The target is a YwqK family antitoxin from a toxin-antitoxin system of Aureibaculum.

Target sequence: MRIRISIVLFLVLGSLYAQKTEKKEVLHPTYGKATEEKIYSDDGKLFNNLIYTNDSTYTQGNFEKGEWKNYYKNGKIKAKGTYVKPMKRDFFGRRFVNKTGEWLFYTEDGKLAELLNFKDNKENGEYITYHTKGTISGKGHYNNGKLNGLAKKFFENEQLHRAIEYKDGMVFNVKEFYDVNGKEIDCGSLKDGNGTLKVYDLASGSFLETITIKEGAVVKE

Starting binder: MKRDSDGDLYILDGDDVYVYDPDSGDWYRDYTSYYFWKKDDDDRYYLYRFDRDRDLYTRYRLD

Here is the predicted structure of the unmutated complex.
């Protein structure tokens, strides 16, 4: 069985997958002696650039600002934001980057795909997602890595599809529910985190399925 | 180490969840709250996995 989130997890935690990696000792203007790890795509373009000390923060380019940039193979920006002191070592002794503040994620052709706010490498604050054509596909708020409050999704034609209230990541109540033409439609029986919810395709506007929600989640036995 | 009904493997270490990737043979740590777990009064373990496309957690029983 495959790990369904591994590619997303790698891209969000992002810094360690590579086509080709080069490491060398450098003299960092802020951190002193450090190891620079450059990660390249197959075509030789810089994919990531990491700076390690024994317990250090990682940046690319402008260390005084703490900015970090990831790139696609074609050289365009894939993601940018700010890193702070790396996370503590995990169960296996590994360290991961620690995102803070606003992060921007782009498509391979240079369009903004997602705006996320982070605190301690967890989503915290406003987020906005975009359809591939550039219109908003979703927006809402995270609190400590979980959806909280009102979250909205939009069809590609910019019509609001749904506004759903979340509590601690759990779906609670539907406040608005529209089809692709802006007509109010039945969302299902969802109330206080229990019942059914109808699922639509945001690109086509077509009905896909009805799911059952118990205590704010889908139950799989 | 725990297993869900699809055969996926997990390590639960306090608030952290590690997921096994059989293609790489490695364990990945979830820092983004894509997973959390709970134990009920009968010592049954449940894993919650977030689906960002649907904005929904799915609950799995672990063995």
């Amino acid at each position: 069985m495959r790990i369904r989130i591994s590619i997303v997890l790698f891209l969000v935690l992002g810094s360690l997958y590579a086509q080709k990696t080069e490491k060398k000792e450098v003299l960092h203007p802020t951190y002193g002696k450090a190891t620079e790890e450059k990660i390249y795509s197959d075509d030789g373009k810089l994919f990531n650039n990491l700076i390690y000390t024994n317990d250090s923060t990682y940046t690319q380019g402008n260390f005084e600002k703490g900015e970090w940039k990831n790139y696609y193979k074609n050289g365009k920006i894939k993601a940018k934001g700010t890193y702070v002191k790396p996370m503590k070592r995990d169960f296996f002794g590994r360290r991961f980057v620690n995102k803070t503040g606003e992060w921007l994620f782009y498509t391979e052709d240079g369009k903004l795909a997602e705006l996320l706010n982070f605190k301690d490498n967890k989503e915290n604050g406003e987020y906005i997602t975009y359809h591939t054509k550039g219109t908003i596909s979703g927006k809402g708020h995270y609190n400590n890595g979980k959806l909280n409050g009102l979250a909205k999704k939009f069809f590609e034609n910019e019509q609001l599809h749904r506004a759903i209230e979340y509590k601690d990541g759990m779906v609670f109540n539907v406040k608005e529910f529209y089809d692709v033409n802006g007509k109010e439609i039945d969302c299902g029986s969802l109330k206080d985190g229990n019942g059914t919810l109808k699922v639509y395709d945001l690109a086509s506007g077509s009905f896909l399925e009805t799911i059952t929600i118990k205590e704010g989640a889908v139950v799989k036995e | 180490m725990k297993r869900d009904s699809d055969g996926d493997l997990y390590i639960l270490d306090g608030d952290d969840v590690y997921v096994y990737d059989p293609d790489s043979g490695d364990w990945y740590r979830d820092y983004t709250s894509y997973y959390f777990w709970k134990k009920d009064d009968d010592d049954r373990y449940y894993l919650y996995r977030f689906d960002r496309d649907r904005d929904l957690y799915t609950r799995y029983r672990l063995d």

All structures and changes in binding described here are computational predictions, and none has been checked by experiment.

## Round 1: D6E, R49E, R54F

Together, D6E, R49E and R54F are predicted to destabilize the complex severely. In the starting binder, our first baseline, loop residue Asp6 forms a salt bridge with target Lys220, the backbone of Arg54 hydrogen-bonds to target Arg162, and Arg49 has no steady partner. The mutant cannot be placed reliably on the target, so the damage cannot be traced to one mutation.

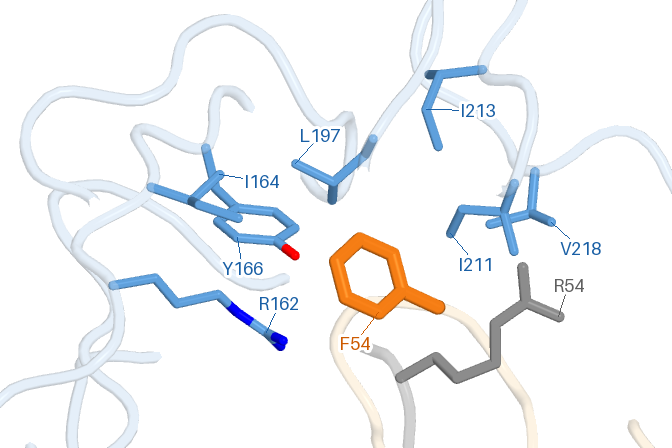
R54F, with the old side chain in gray, the new one in orange, and target residues including Arg162, Tyr166 and Ile211 in blue. In every panel, a dashed line is a polar contact in that particular model; the text goes by what most predictions agree on, which may be fewer bonds.

## Round 2: Y18H, R29V, Y57K

Predicted affinity falls sharply with Y18H, R29V and Y57K, and no convincing binding mode remains. Binder Tyr18, on strand 3, lies against target Asp90, Phe91 and Phe92, a loop that binder Arg29 only grazes. Tyr57, on binder strand 7, covers target Gly169 and Met170. Histidine and lysine may be poor replacements on these largely nonpolar patches.

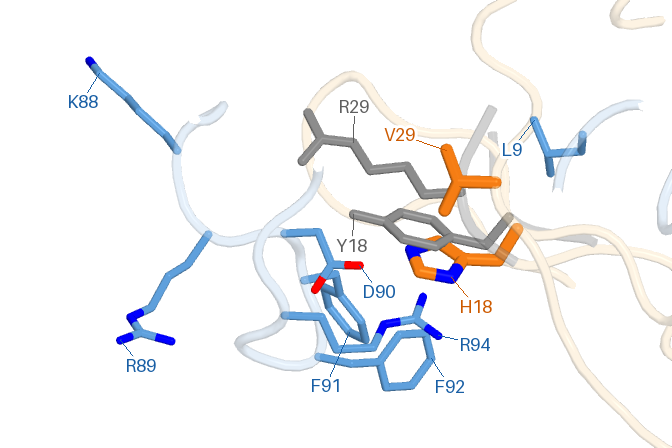
Y18H and R29V, superimposed on the baseline pose, near target Asp90, Phe91, Phe92 and Arg94.

## Round 3: Y48E, T58W, Y60W

The variant carrying Y48E, T58W and Y60W is predicted to bind far worse. In the baseline, Tyr48 on strand 6 rests on target Met170 and Ala217, while Thr58 and Tyr60 on strand 7 meet target Val218 and Lys220, respectively. A charge on a hydrophobic patch or two bulky indoles could be responsible, but the mutant's position is too uncertain to tell.

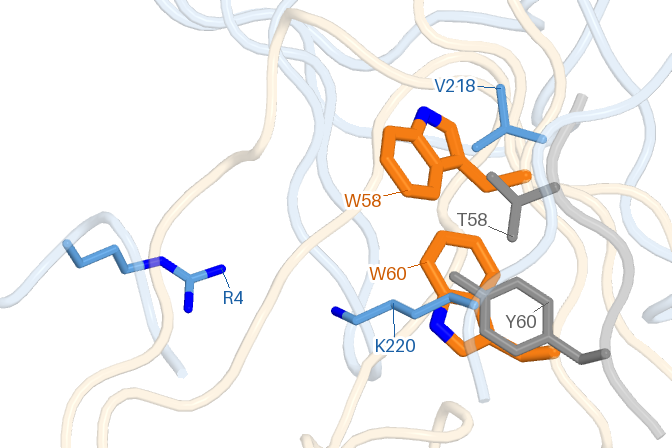
T58W and Y60W beside target Arg4, Val218 and Lys220.

## Round 4: Y35L, R54S, R59Y

With Y35L, R54S and R59Y, the modelled interface deteriorates. Binder Arg59 pairs its backbone with target Val218 and Lys220, as neighbouring strands do in a sheet, and leans on target Val219. Tyr59 only brushes this stretch. Binder Ser54 keeps the backbone bond to target Arg162 and position 35 stays unengaged, so lost strand pairing is the likeliest cause.

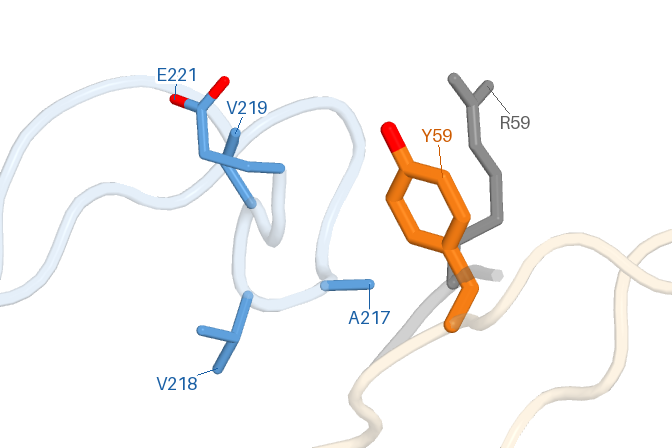
R59Y alongside target Ala217, Val218, Val219 and Glu221.

## Round 5: D21L, P22W, Y35F

D21L, P22W and Y35F are predicted to be harmless, but bring no advantage and are not kept. None of these binder positions holds a steady contact before or after mutation. A salt bridge appears elsewhere, between binder Asp26 and target Arg94, without a net benefit.

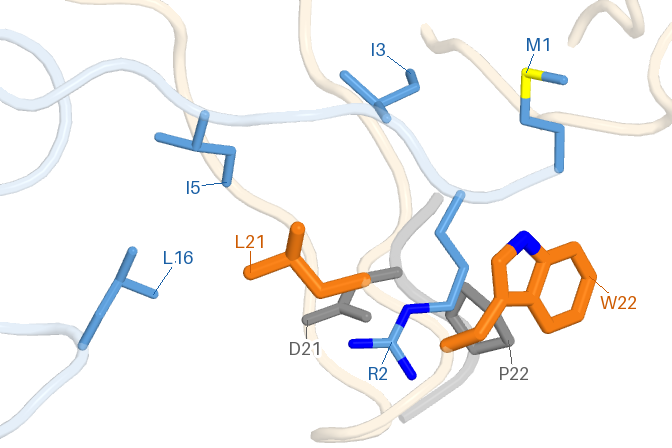
D21L and P22W with target Met1, Arg2, Ile3, Ile5 and Leu16.

## Round 6: F36M, R49H, R54W

Combining F36M, R49H and R54W is predicted to be very harmful. Binder Phe36, on strand 5, sits against target Lys146 and Met170, where a flexible methionine may not substitute for a flat ring. The binder also changes at the noncontacting Arg49 and at Arg54, next to target Arg162, and without a dependable docked structure these effects cannot be separated.

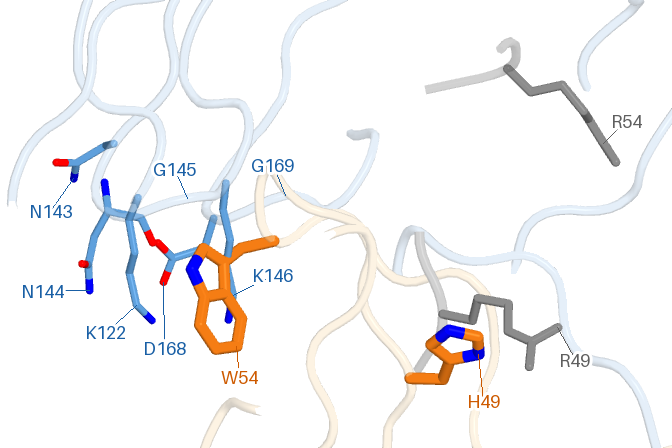
R54W and R49H, superimposed on the baseline pose, with target residues including Lys122, Lys146 and Asp168.

## Round 7: D15E, R54Y

Predicted affinity is essentially unchanged by D15E and R54Y, so the baseline stays. Binder Glu15 forms a salt bridge with target Lys122 that the shorter aspartate lacks here. Binder Tyr54 retains the backbone bond to target Arg162, and adds contact with target Val199 and a hydrogen bond to target Glu209. These additions look favorable, so the contacts do not explain the flat result.

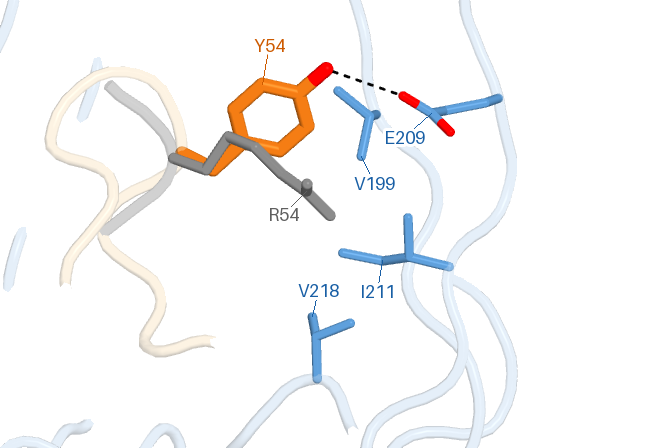
R54Y among target Val199, Glu209, Ile211 and Val218.

## Round 8: V19L, Y60E

The pair V19L and Y60E is predicted to destabilize the complex. Binder position 19 has no steady contact either way, but Glu60 loses the tyrosine's contact with target Lys220 despite its complementary charge. Perhaps the lysine's aliphatic stem is better served by a ring. The binder also shifts, bringing its residues 31 to 33 against target Asn121, Glu123 and Lys146 and pulling its Leu56 off target Val171.

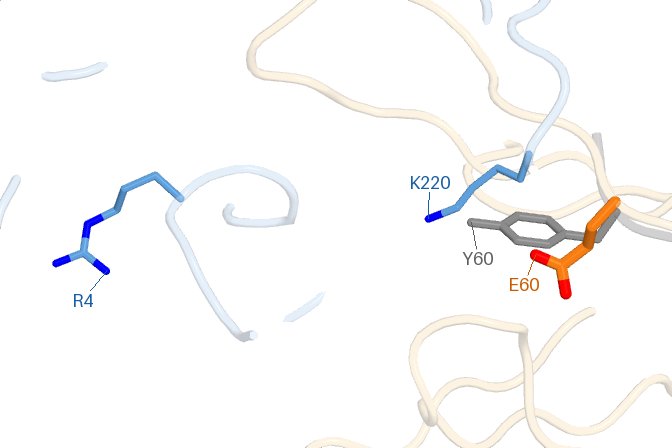
Y60E with target Arg4 and Lys220.

## Round 9: Y34L, T58M, R61H

The modelled interface deteriorates badly under Y34L, T58M and R61H, leaving no well-defined complex. Binder Tyr34 and Arg61 only skim target Glu123 and Lys220, respectively, whereas binder Thr58 sits on target Val218. Losing a beta-branched, strand-favoring residue could matter both here and in round 3, although neither round isolates it.

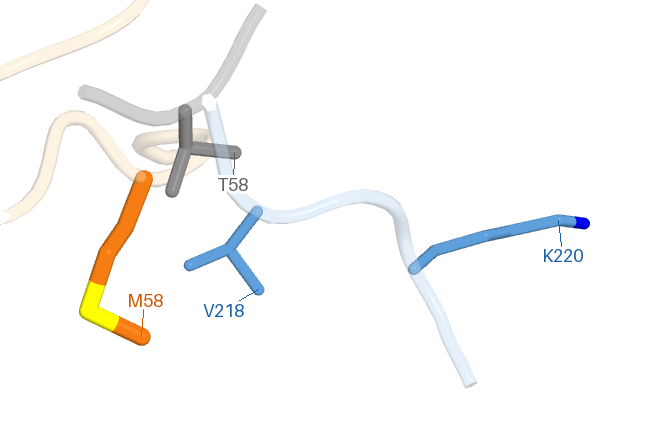
T58M next to target Val218 and Lys220.

## Round 10: R49S, R52Y, Y60F

R49S, R52Y and Y60F produce a steep fall in predicted affinity. Binder Arg52, in a loop, forms a salt bridge with target Glu114 that tyrosine cannot reproduce. That seems more disruptive than changing the binder's unengaged Arg49 or removing its Tyr60 hydroxyl, but there is no trustworthy mutant complex in which to check.

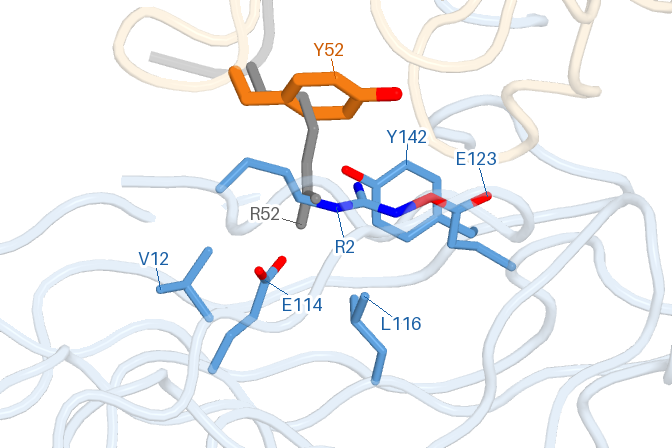
R52Y with target residues including Glu114, Leu116, Glu123 and Tyr142.

## Round 11: R29E, Y34N

With R29E and Y34N, the design is predicted to bind about as well as the baseline, which is retained. Both binder loop positions are peripheral, although Glu29 now lies near the like charge of target Asp90. The binder moves, and its Arg52 trades target Glu114 for a salt bridge to target Glu123 and a hydrogen bond to target Tyr142, possibly offsetting any repulsion.

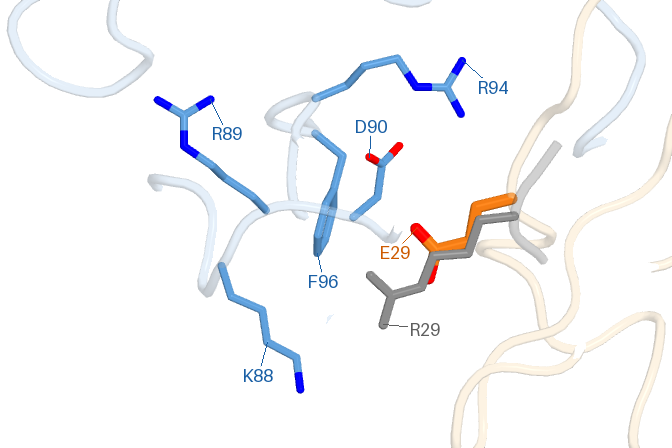
R29E near target Lys88, Arg89, Asp90, Arg94 and Phe96.

## Round 12: T32P, L56V

T32P and L56V are predicted to stabilize the complex, and both enter the baseline. Binder Thr32 hardly reaches target Glu123, whereas Pro32 rests on target Lys122. Next door, binder Tyr31 gains contact with target Phe118, and binder Ser33 engages target Glu123 and Tyr142, suggesting that proline holds the loop in a useful shape. On strand 7, Val56 keeps target Val171 and exchanges target Ile213 for Ala217 and Val218. Valine also suits a strand, so either mutation could carry the gain.

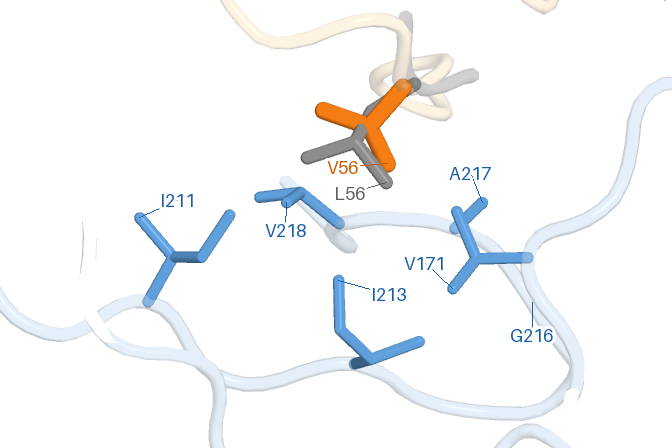
L56V among target residues including Val171, Ile213, Ala217 and Val218.

## Round 13: Y31R, Y57W, R59Y

Against the new baseline, Y31R, Y57W and R59Y are predicted to be severely harmful. Binder Tyr31 contacts target Phe118, while binder Tyr57 and Arg59 supply the backbone pairing with target Val218 and Lys220. The mutant finds no credible placement. Since R59Y accompanies lost pairing in round 4, disruption of strand 7 is a reasonable suspicion.

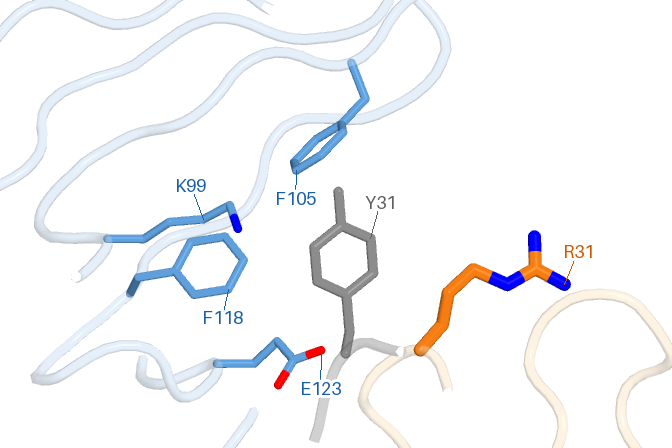
Y31R, superimposed on the baseline pose, with target Lys99, Phe105, Phe118 and Glu123.

## Round 14: R54Y, Y60P

Predicted affinity plunges with R54Y and Y60P, and the binder's position becomes uncertain. In the current baseline, Arg54 also touches target Val199 and Ile211 and forms a salt bridge with target Glu209. Tyrosine gives up that charge but is tolerated in round 7, so proline is the stronger suspect. It removes the ring lying on target Lys220 and probably distorts strand 7.

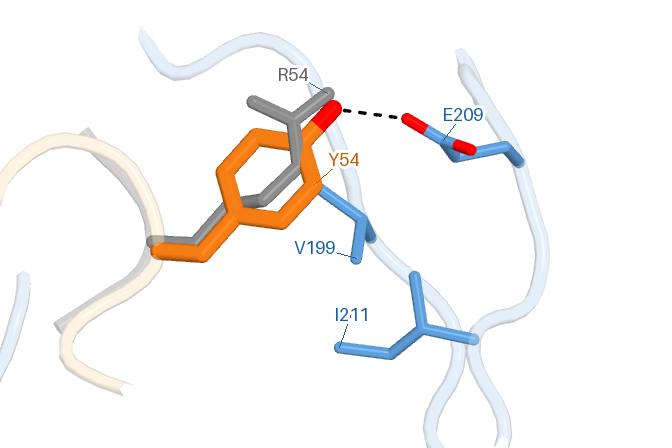
R54Y beside target Val199, Glu209 and Ile211.

## Round 15: D26E, P32D, Y57L

The design bearing D26E, P32D and Y57L is predicted to bind worse. Binder Leu57 preserves the tyrosine's contacts and position 26 remains unengaged, but Asp32 loses proline's contact with target Lys122. The binder shifts, gaining some contacts while its Asp6, Tyr31 and Ser33 part from target Lys220, Phe118 and Tyr142, respectively. This fits a loop-organizing role for Pro32 without proving it.

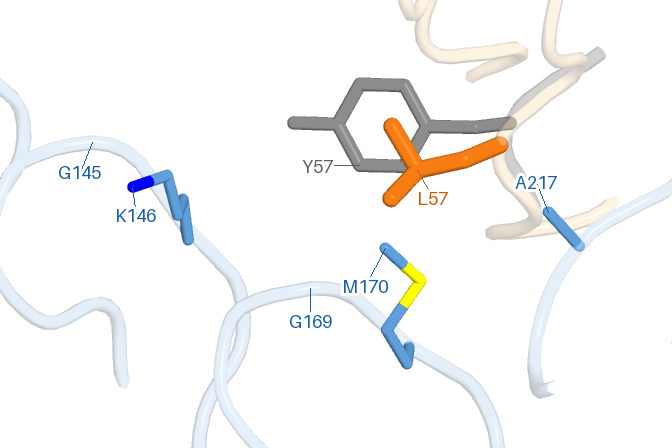
Y57L with target residues including Gly169, Met170 and Ala217.

## Round 16: Y31R, R49K, R54Y

The modelled interface improves with Y31R, R49K and R54Y, and all three are carried forward. Binder Arg31 leaves the tyrosine's partner, target Phe118, to form salt bridges with target Glu114 and Glu123, lie along target Leu116 and hydrogen-bond to target Tyr142. A long, positively charged side chain suits this acidic patch.

Binder Tyr54 keeps the contacts with target Arg162, Val199 and Ile211, and replaces the salt bridge to target Glu209 with packing and a hydrogen bond. Binder Lys49 has no steady partner, and Val56 moves from target Val218 to Ile213. Arg31 is a plausible source of the gain, though it is not tested alone. Its presence here suggests that the loss in round 13 involves the strand 7 mutations.

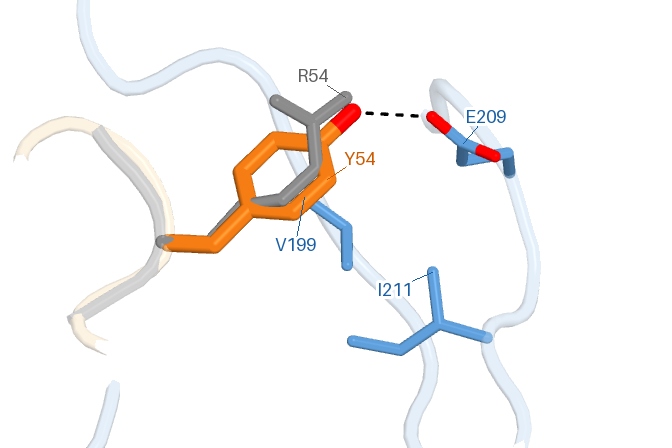
R54Y with target Val199, Glu209 and Ile211.

## Round 17: W27F, F36Y

W27F and F36Y are predicted to be neutral and are not adopted. On binder strand 4, Phe27 retains tryptophan's contact with target Phe92 and its backbone bond to target Arg94. Binder Tyr36 still covers target Lys146 and Met170, so both sites appear to accept another aromatic ring. Binder Val56 loses target Ile213 at no evident net cost.

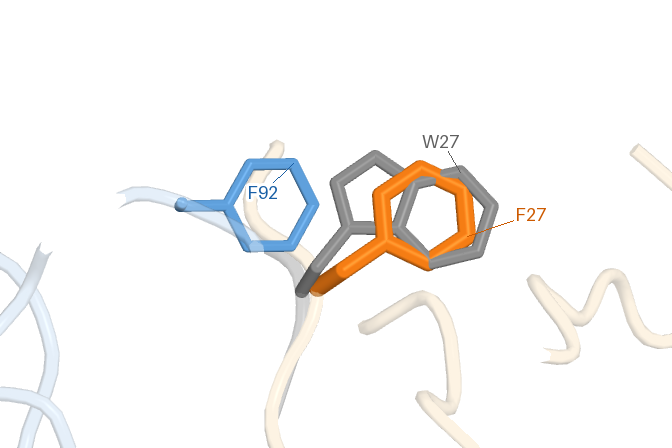
W27F beside target Phe92.

## What the predictions favor

The best design comes from round 16 and carries Y31R, T32P, R49K, R54Y and L56V. It is predicted to bind far better than the start, with a confidently modelled interface.

Its sequence is: MKRDSDGDLYILDGDDVYVYDPDSGDWYRDRPSYYFWKKDDDDRYYLYKFDRDYDVYTRYRLD

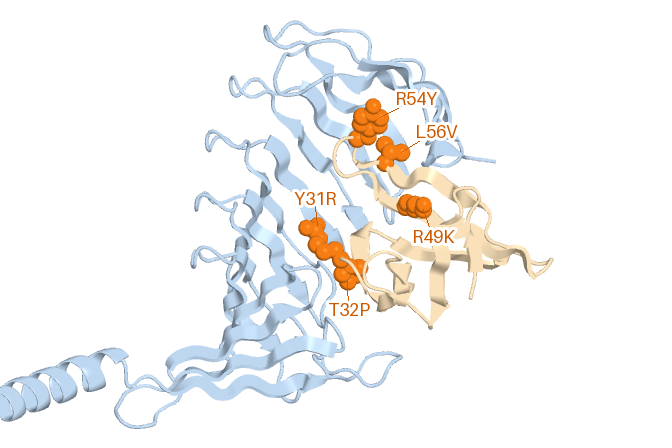
The whole complex, with the target in pale blue, the binder in pale orange, and side chains that differ from the start as orange spheres.

The predictions favor a binder strand that pairs with the target backbone at Val218 and Lys220. Binder Tyr57 and Arg59 supply that pairing, with beta-branched Val56 and Thr58 and the Tyr60 ring alongside, while Asp55 forms a salt bridge with target Lys153. Every variant altering binder positions 57 to 60 is predicted to bind worse, albeit always with other mutations present, so this stretch is best preserved.

Aromatic binder residues cover the nonpolar patches: Tyr18 and Trp27 at target Phe91 and Phe92, Phe36 and Tyr48 at target Met170, Phe50 at target Leu147, and Tyr54 at target Val199 and Ile211. Ring swaps appear tolerated at binder positions 27 and 36, whereas charged replacements for the tyrosines at 48, 57 and 60 occur only in variants with lower predicted affinity.

At the target's acidic Glu114 and Glu123, the models favor binder arginines at 31 and 52, supported by Pro32 and a hydrogen-bonding Ser33. Binder Asp6 and Asp15 likewise complement target Lys220 and Lys122. The predictions favor refining these loops while avoiding loss of their complementary charges, removal of the aromatic cover, or added bulk or proline in the pairing strand.